# Editing a minibinder against sporulation protein YqfC

On sporulation protein YqfC from Lachnospiraceae, the binder covers a surface made of two stretches of strand and the loops that follow them. The strands are rich in tyrosine and isoleucine, while the loops offer serine and asparagine for hydrogen bonding.

Target sequence: MQNGLEQAKNHIADSAQIPKDVSMGMPILTITGDSELCVENYRRILEYTSERIRIQTRTGYIKIDGNRLTIIYYSNDDMKIIGKIGTIEYQ

Starting minibinder, 87 residues: PPGATVTVIRRPNFINVIAYAVNGEVAEEAIIEAIREEAGNDEELIEAVTRELEKALADVPEDEPVKVIVLVNMEGEEPDVLVFLER

Modelled complex:
């Protein structure tokens, strides 16, 4: 019943008055073509194969399917994935 | 080591070891050797990697080829070690 209202509240919270990444720690994905993906503000890595990387975030999961996927940088705050990215799916 | 192909990606506080091996025992040996080469005599790290590898490989049949990926994040006071299998 309140799903629409919660979505509206989240939309209002994303206004220019409160920077999204500062206020909530939401995942930030920076995609360069279909070959590079940087993920910031993730919680942990759940799956990592050459064809799938799945990541837990504050609000759910992100599944990345592709080919030759490789994590070339991994820190407490961000990671960088390279390869051939096919799909990126919030779950 | 014979029976394994290892790729290592190293950054100041990050190691990714990707091993394709004829079985789990060979994979573990190859990965530990690679970690020692990158991190030296850091016995706390070696122990953590060994522990996580043995946990991940416990259910892998001993004669089965395996791909093992080890991620190490060393930004904190203790190493964070993750192990993933692709079969």
């Amino acid at each position: 019943m309140q799903n629409g209202l919660e979505q509206a509240k989240n939309h209002i919270a994303d206004s220019a008055q409160i920077p999204k990444d500062v206020s909530m720690g939401m995942p930030i994905l920076t995609i360069t073509g279909d070959s590079e993906l940087c993920v910031e503000n993730y919680r942990r890595i759940l799956e990592y194969t050459s064809e799938r990387i799945r990541i837990q975030t504050r609000t759910g999961y992100i599944k990345i399917d592709g080919n030759r996927l490789t994590i070339i940088y991994y820190s407490n705050d961000d990671m960088k994935i390279i390869g051939k990215i096919g799909t990126i799916e919030y779950q | 080591p014979p029976g394994a192909t290892v790729t290592v990606i190293r950054r100041p506080n990050f190691i990714n070891v990707i091993a394709y091996a004829v079985n789990g025992e060979v994979a573990e040996e190859a990965i530990i050797e690679a970690i020692r080469e990158e991190a030296g005599n850091d016995e706390e790290l070696i122990e953590a990697v060994t522990r996580e590898l043995e946990k991940a490989l416990a259910d892998v049949p001993e004669d089965e080829p395996v791909k093992v990926i080890v991620l190490v994040n060393m930004e904190g006071e203790e190493p964070d070690v993750l192990v993933f299998l692709e079969r």

Every structure and outcome here comes from computational prediction, with no affinity measured.

One target stretch runs from I45 to S50, the other from T70 to N76. The binder meets the first with I69 and L71 from its third strand and L82, F84 and E86 from its fourth. Binder I9, F14, N73 and E75 cover the second, and binder N16 and L82 reach both. Each round makes one edit to the binder and compares it with the current lead, the best design so far.

## Round 1: I69M

Binder I69, on the third strand, rests against target Y48. With methionine in its place, the modelled interaction gets stronger, and this design becomes the current lead. M69 still meets Y48, and binder L71 now reaches target I71. The flexible, unbranched side chain may let the neighbouring surfaces settle together more closely.

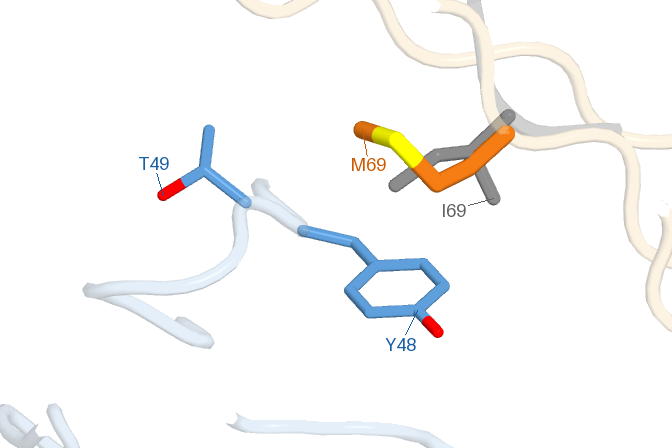
I69M beside target Y48 and T49, with the old side chain in gray, the new one in orange and target residues in blue. Dashes in these pictures mark polar contacts in a single prediction; some don't hold up in repeat predictions, and the text doesn't count them.

## Round 2: E86D

On the binder's fourth strand, E86 touches target T49 and hydrogen-bonds to the backbone and side chain of target S50. Shortening it to aspartate is predicted to be neutral, so E86 stays. D86 keeps those interactions and binder M69 gains contact with T49, but the carboxylate lies near target E51, where repulsion could offset any benefit.

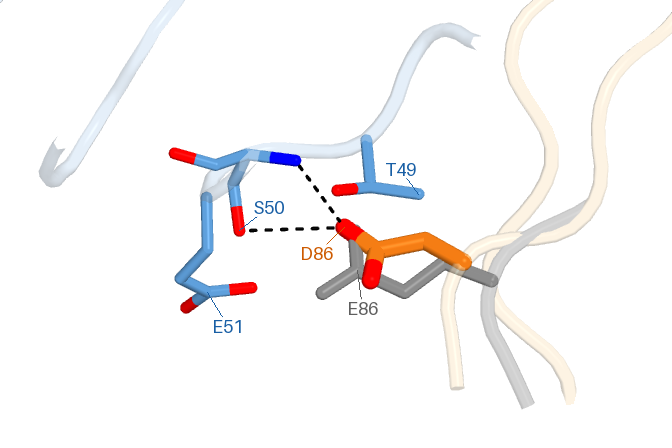
E86D with target T49, S50 and E51.

## Round 3: G76D

Aspartate replaces binder G76, a loop residue with no steady target contact. Predicted binding is about the same, and the current lead keeps glycine. D76 does form a hydrogen bond to target N76, but in this design that brings no clear advantage.

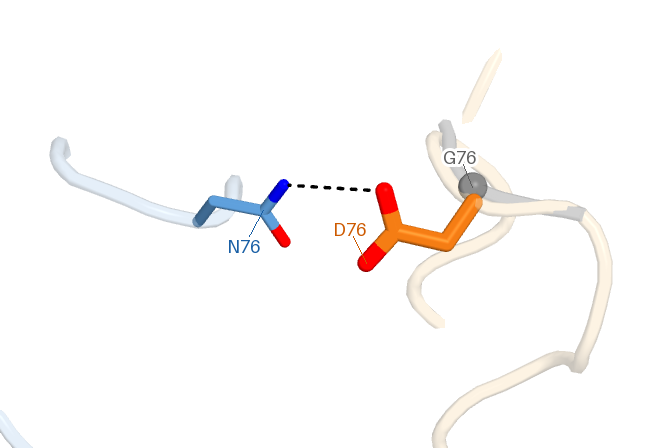
Binder G76D next to target N76.

## Round 4: D80G

Binder D80, on the fourth strand, hydrogen-bonds to target Y74, and glycine removes its side chain altogether. The modelled interaction is essentially unchanged, and the edit is not kept. G80 has no lasting contact with the target, which suggests that the aspartate's bond contributes little overall.

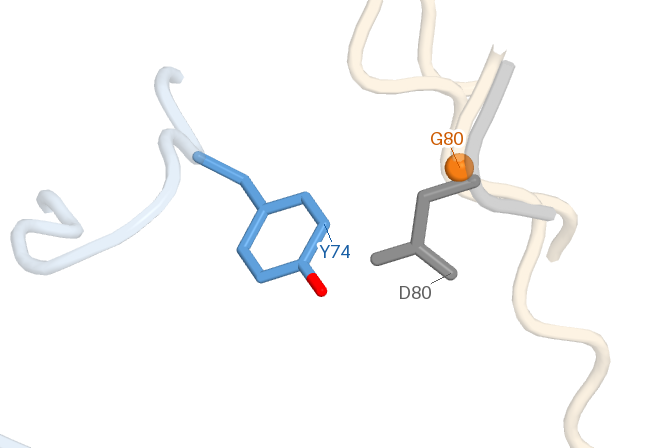
D80G beside target Y74.

## Round 5: F84L

The ring of binder F84, also on the fourth strand, lies across target I45, E47 and Y48. Exchanging it for leucine is predicted to be strongly deleterious, and F84 is retained. The variant cannot be placed reliably on the target, so its contacts are unknown. Leucine is hydrophobic too, but probably lacks the broad, flat face that suits this patch.

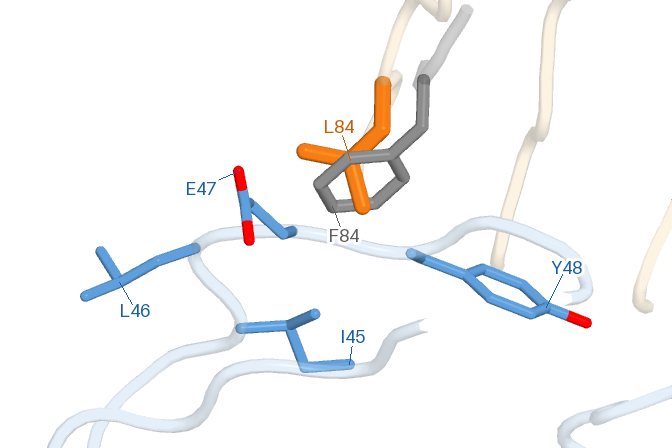
F84L with target I45, L46, E47 and Y48.

## Round 6: N16L

From the binder's second strand, N16 links the two target stretches through hydrogen bonds to Y48 and the backbone of I71. The leucine variant is predicted to bind more weakly and is set aside. L16 only grazes target Y48, T70 and I71, while binder F14 loses target I71 and binder L82 loses target I45. Leucine is close to asparagine in size, so the likely problem is that its side chain cannot hydrogen-bond.

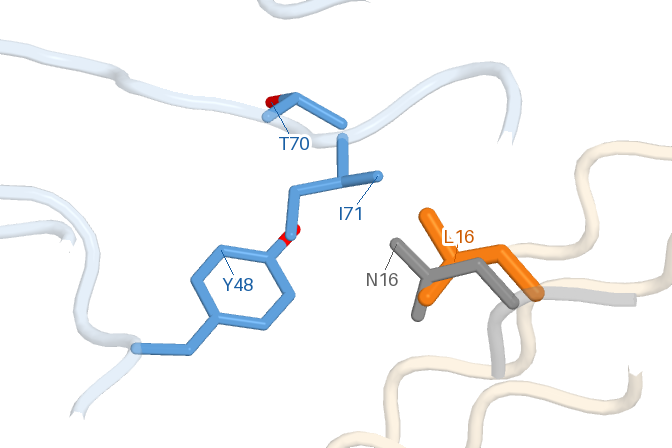
N16L among target Y48, T70 and I71.

## Round 7: E75I

Binder loop residue E75 sits against target S75 and hydrogen-bonds to both the backbone and side chain of target N76. Changing it to isoleucine weakens the modelled interaction, so glutamate stays. I75 still touches S75 but makes no bond to N76, suggesting that polar contacts are what this target loop rewards.

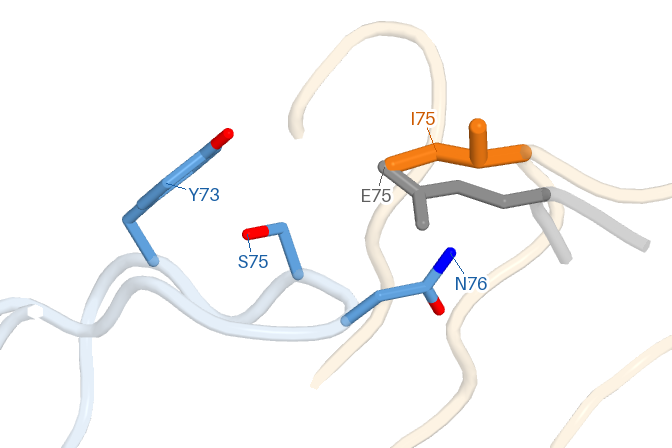
Binder E75I with target Y73, S75 and N76.

## Round 8: F14Q

Glutamine takes the place of binder F14, a second-strand residue that spans target I71, I72, Y73 and Y74. The modelled interaction gets much weaker, and the edit is dropped. No dependable bound arrangement emerges. Presumably a narrow, polar side chain cannot cover these isoleucines and tyrosines as the ring does.

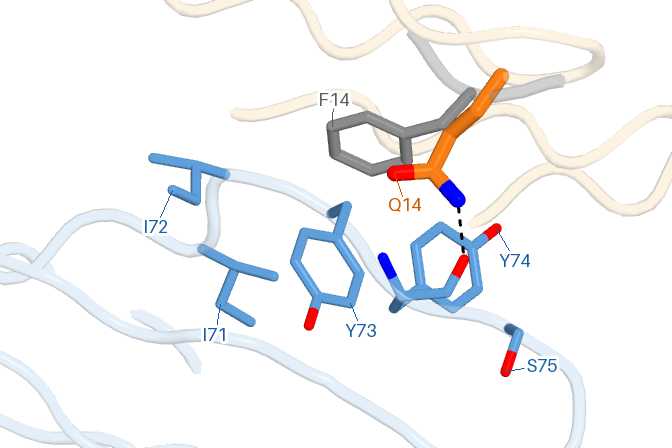
F14Q along target I71, I72, Y73, Y74 and S75.

## Round 9: I9E

On the binder's first strand, I9 leans on target I72. With glutamate there, the design is predicted to bind far more weakly, and I9 remains. E9 hardly reaches I72, and the hydrogen bonds from binder N16 to target Y48 and binder D80 to target Y74 disappear. A charge facing a hydrophobic side chain seems to disturb the interface beyond the edited site.

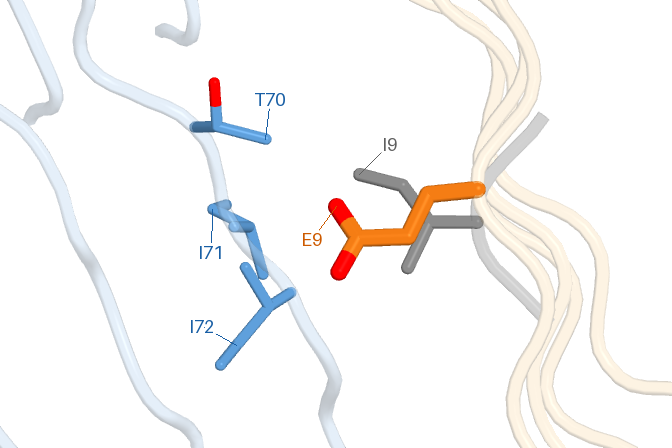
I9E near target T70, I71 and I72.

## Round 10: D80V

Binder D80, with its hydrogen bond to target Y74, now becomes valine. The edit is predicted to be neutral and is not carried forward. V80 only brushes Y74, and binder L82 loses contact with target I45. As with glycine, the aspartate's bond appears dispensable.

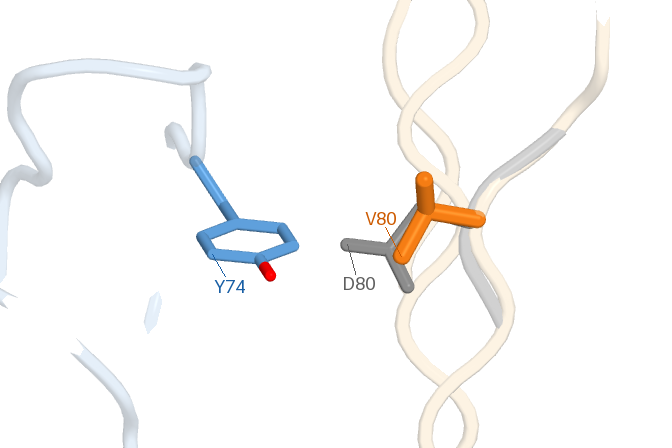
D80V next to target Y74.

## Round 11: F84M

Methionine replaces binder F84 over target I45, E47 and Y48. Predicted binding falls sharply, leaving the current lead in place. M84 touches target L46, E47 and Y48 but not I45, and both binder D80 and L82 lose their hold on target Y74. Since leucine also fares badly, the position probably depends on the size and shape of the ring as well as on hydrophobicity.

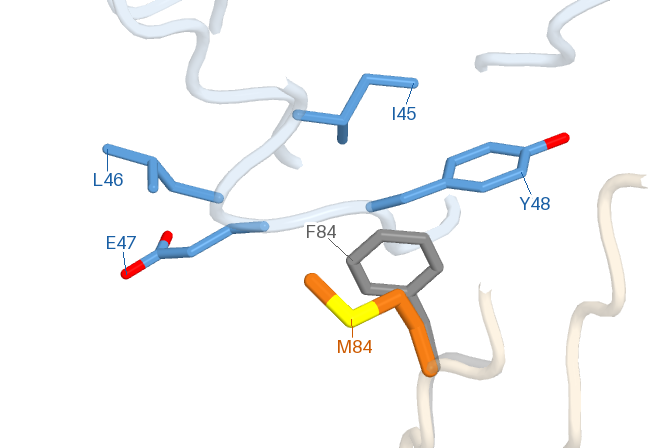
F84M against target I45, L46, E47 and Y48.

## Round 12: D80E

Glutamate lengthens binder D80, the hydrogen-bond partner of target Y74, by one methylene. This design is predicted to bind more tightly and becomes the current lead, carrying I69M and D80E. E80 preserves the bond and also lies against the tyrosine. The extra reach plausibly allows a combination of bonding and surface contact that aspartate, glycine and valine do not achieve.

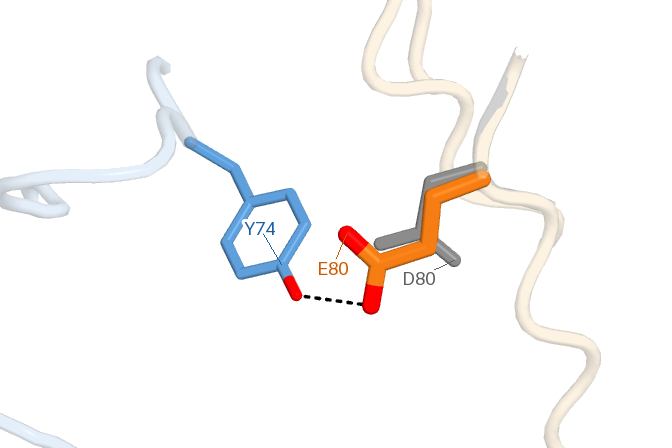
D80E with target Y74.

## Round 13: E75R

In the current lead, binder E75 contacts target S75 and N76 and hydrogen-bonds to the latter's backbone and side chain. Reversing its charge with arginine is predicted to be highly deleterious, and the edit is discarded. R75 retains only the S75 contact. Isoleucine loses the same bonds with a smaller penalty, so arginine's charge or bulk may add a cost that the contacts do not show.

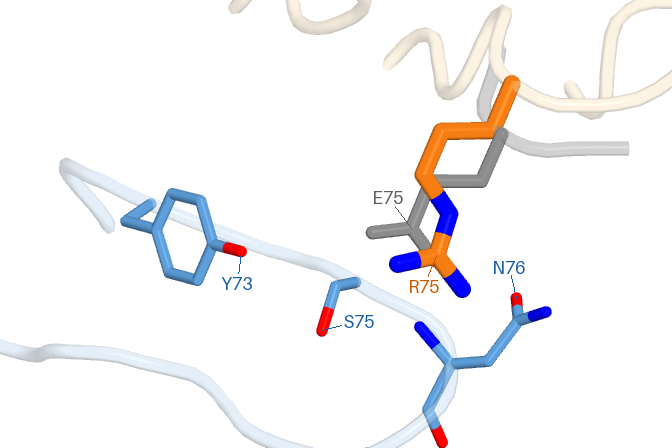
Binder E75R beside target Y73, S75 and N76.

## Round 14: E80F

Binder E80, which both touches and hydrogen-bonds to target Y74, is changed to phenylalanine. The modelled interaction gets weaker, so E80 is kept. F80 makes only glancing contact with Y74; elsewhere, binder L71 gains contact with that tyrosine and binder N73 loses target S75. The ring apparently gives up the glutamate's interactions without finding a useful aromatic pairing.

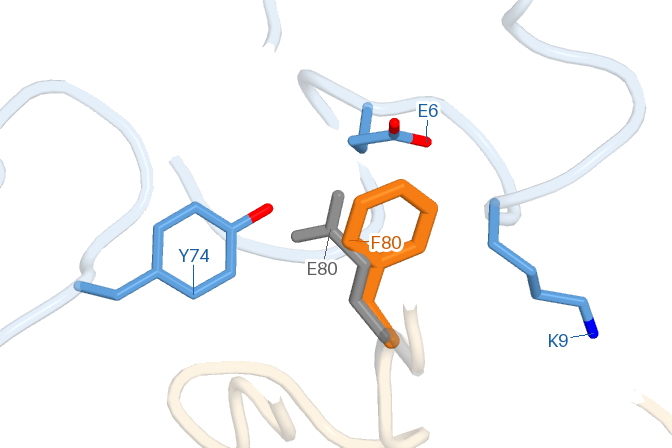
E80F with target E6, K9 and Y74, the old binder superimposed on the new pose.

## Round 15: I18E

Binder I18, on the second strand, just skims target Y48 and T70. Substituting glutamate makes little difference to predicted binding, and isoleucine stays. E18 has no steady target contact, and binder L71 loses target I71. The position is probably peripheral enough to tolerate a charge, unlike binder position 9.

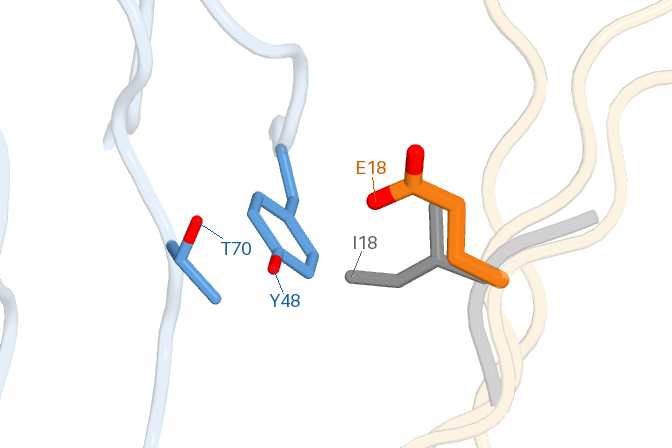
I18E near target Y48 and T70.

## Round 16: G76D

Binder G76 still has no steady target contact, and aspartate is tried again, this time with E80 present. The edit is predicted to be beneficial and joins I69M and D80E in the current lead. D76 hydrogen-bonds to target N76 just as in round 3, so that contact alone does not explain the different outcome. E80 may help the bond pay off, although variation between predictions is also possible.

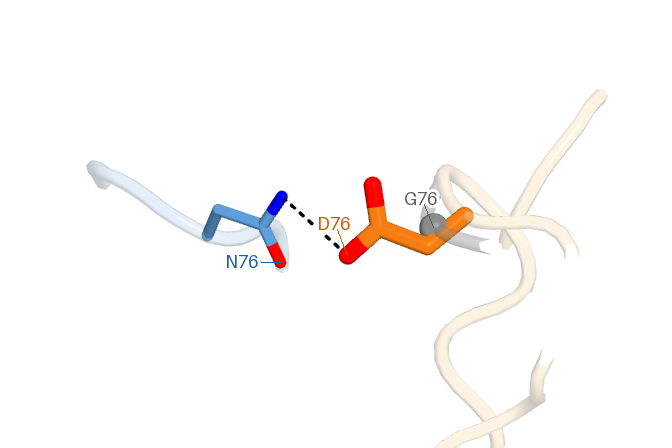
Binder G76D with target N76.

## Round 17: E86D

Aspartate again replaces binder E86, which touches target T49 and hydrogen-bonds to target S50. The modelled interaction holds steady, and the current lead keeps glutamate. As in round 2, D86 preserves these contacts near the like charge of target E51, and binder M69 reaches T49. Either acid seems able to serve S50.

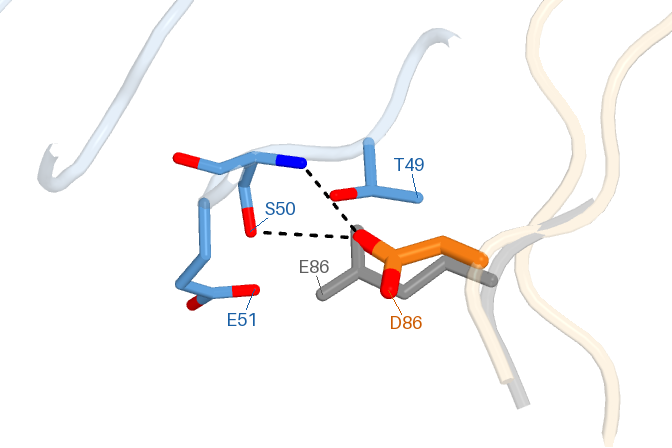
E86D alongside target T49, S50 and E51.

## Round 18: E62D

Binder E62, in a loop with no persistent target contact, is shortened to aspartate. The prediction is neutral, and the edit is not adopted. D62 does not engage the target either, as one would expect of a conservative change away from the interface.

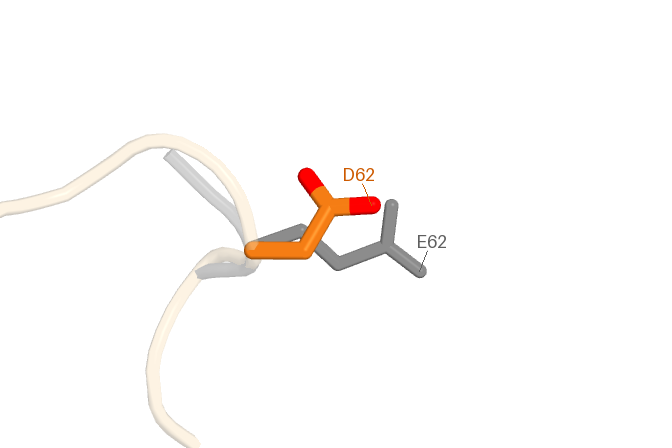
E62D, with no target residue close enough to draw.

## Round 19: N73D

On the binder's third strand, N73 lies against target Y74 and S75 and hydrogen-bonds to target N76. The aspartate variant is predicted to bind much more weakly, so asparagine stays. D73 still touches Y74 and S75 but bonds to the backbone of N76 instead, and binder E75 loses its bonds to that residue. The new carboxylate cannot donate a hydrogen bond as the amide can, and it may compete with or repel E75.

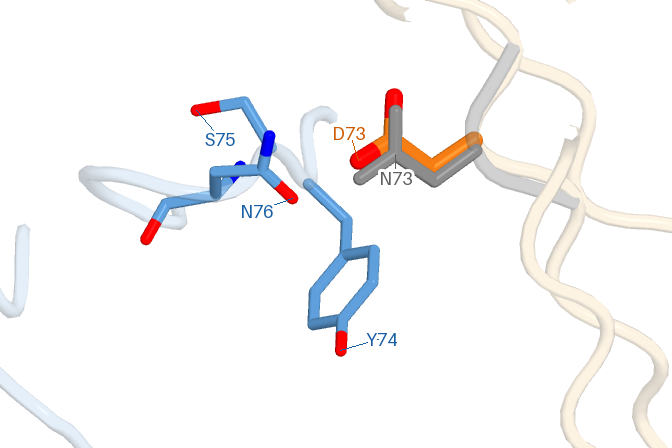
Binder N73D with target Y74, S75 and N76.

## The design with I69M, G76D and D80E

The best design overall is the lead from round 16. It is predicted to bind far more tightly than the starting minibinder, and its interface is modelled with confidence.

Final sequence: PPGATVTVIRRPNFINVIAYAVNGEVAEEAIIEAIREEAGNDEELIEAVTRELEKALADVPEDEPVKVMVLVNMEDEEPEVLVFLER

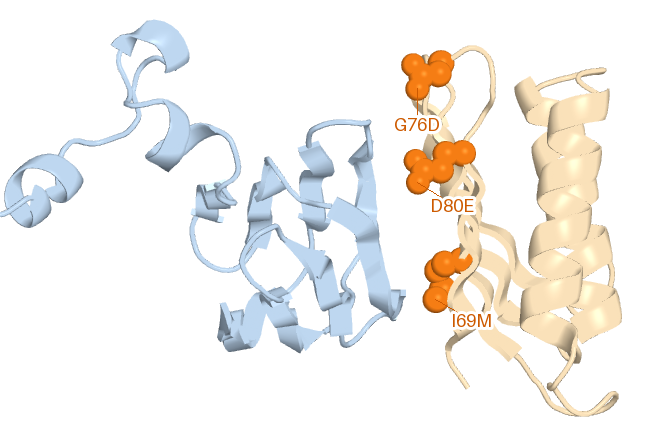
The final complex, with the target in pale blue, the binder in pale orange and the side chains changed by I69M, G76D and D80E as orange spheres.

## What YqfC wants from a binder

Over the target's strands, the predictions favor well-fitted hydrophobic side chains: binder F14 across target I71 to Y74, binder F84 across target I45 to Y48, and binder I9 on target I72. Methionine is preferred to isoleucine at binder position 69, where it joins binder L71 against target Y48. Amid these, binder N16 is favored as a polar bridge between target Y48 and the I71 backbone.

Around target Y74 to N76, the predictions favor a particular set of hydrogen-bonding groups on the binder: an amide at 73, glutamates at 75 and 80 and, with E80 present, aspartate at 76. Either acid at binder position 86 suits target S50, and binder positions 18 and 62 tolerate the edits tried.

The changes to avoid, on these predictions, are replacing binder F14 or F84 with non-aromatic side chains like those tried, putting an acid at binder position 9 or 73, reversing the charge at 75, and trading the hydrogen bonds of binder N16, E75 or E80 for hydrophobic bulk.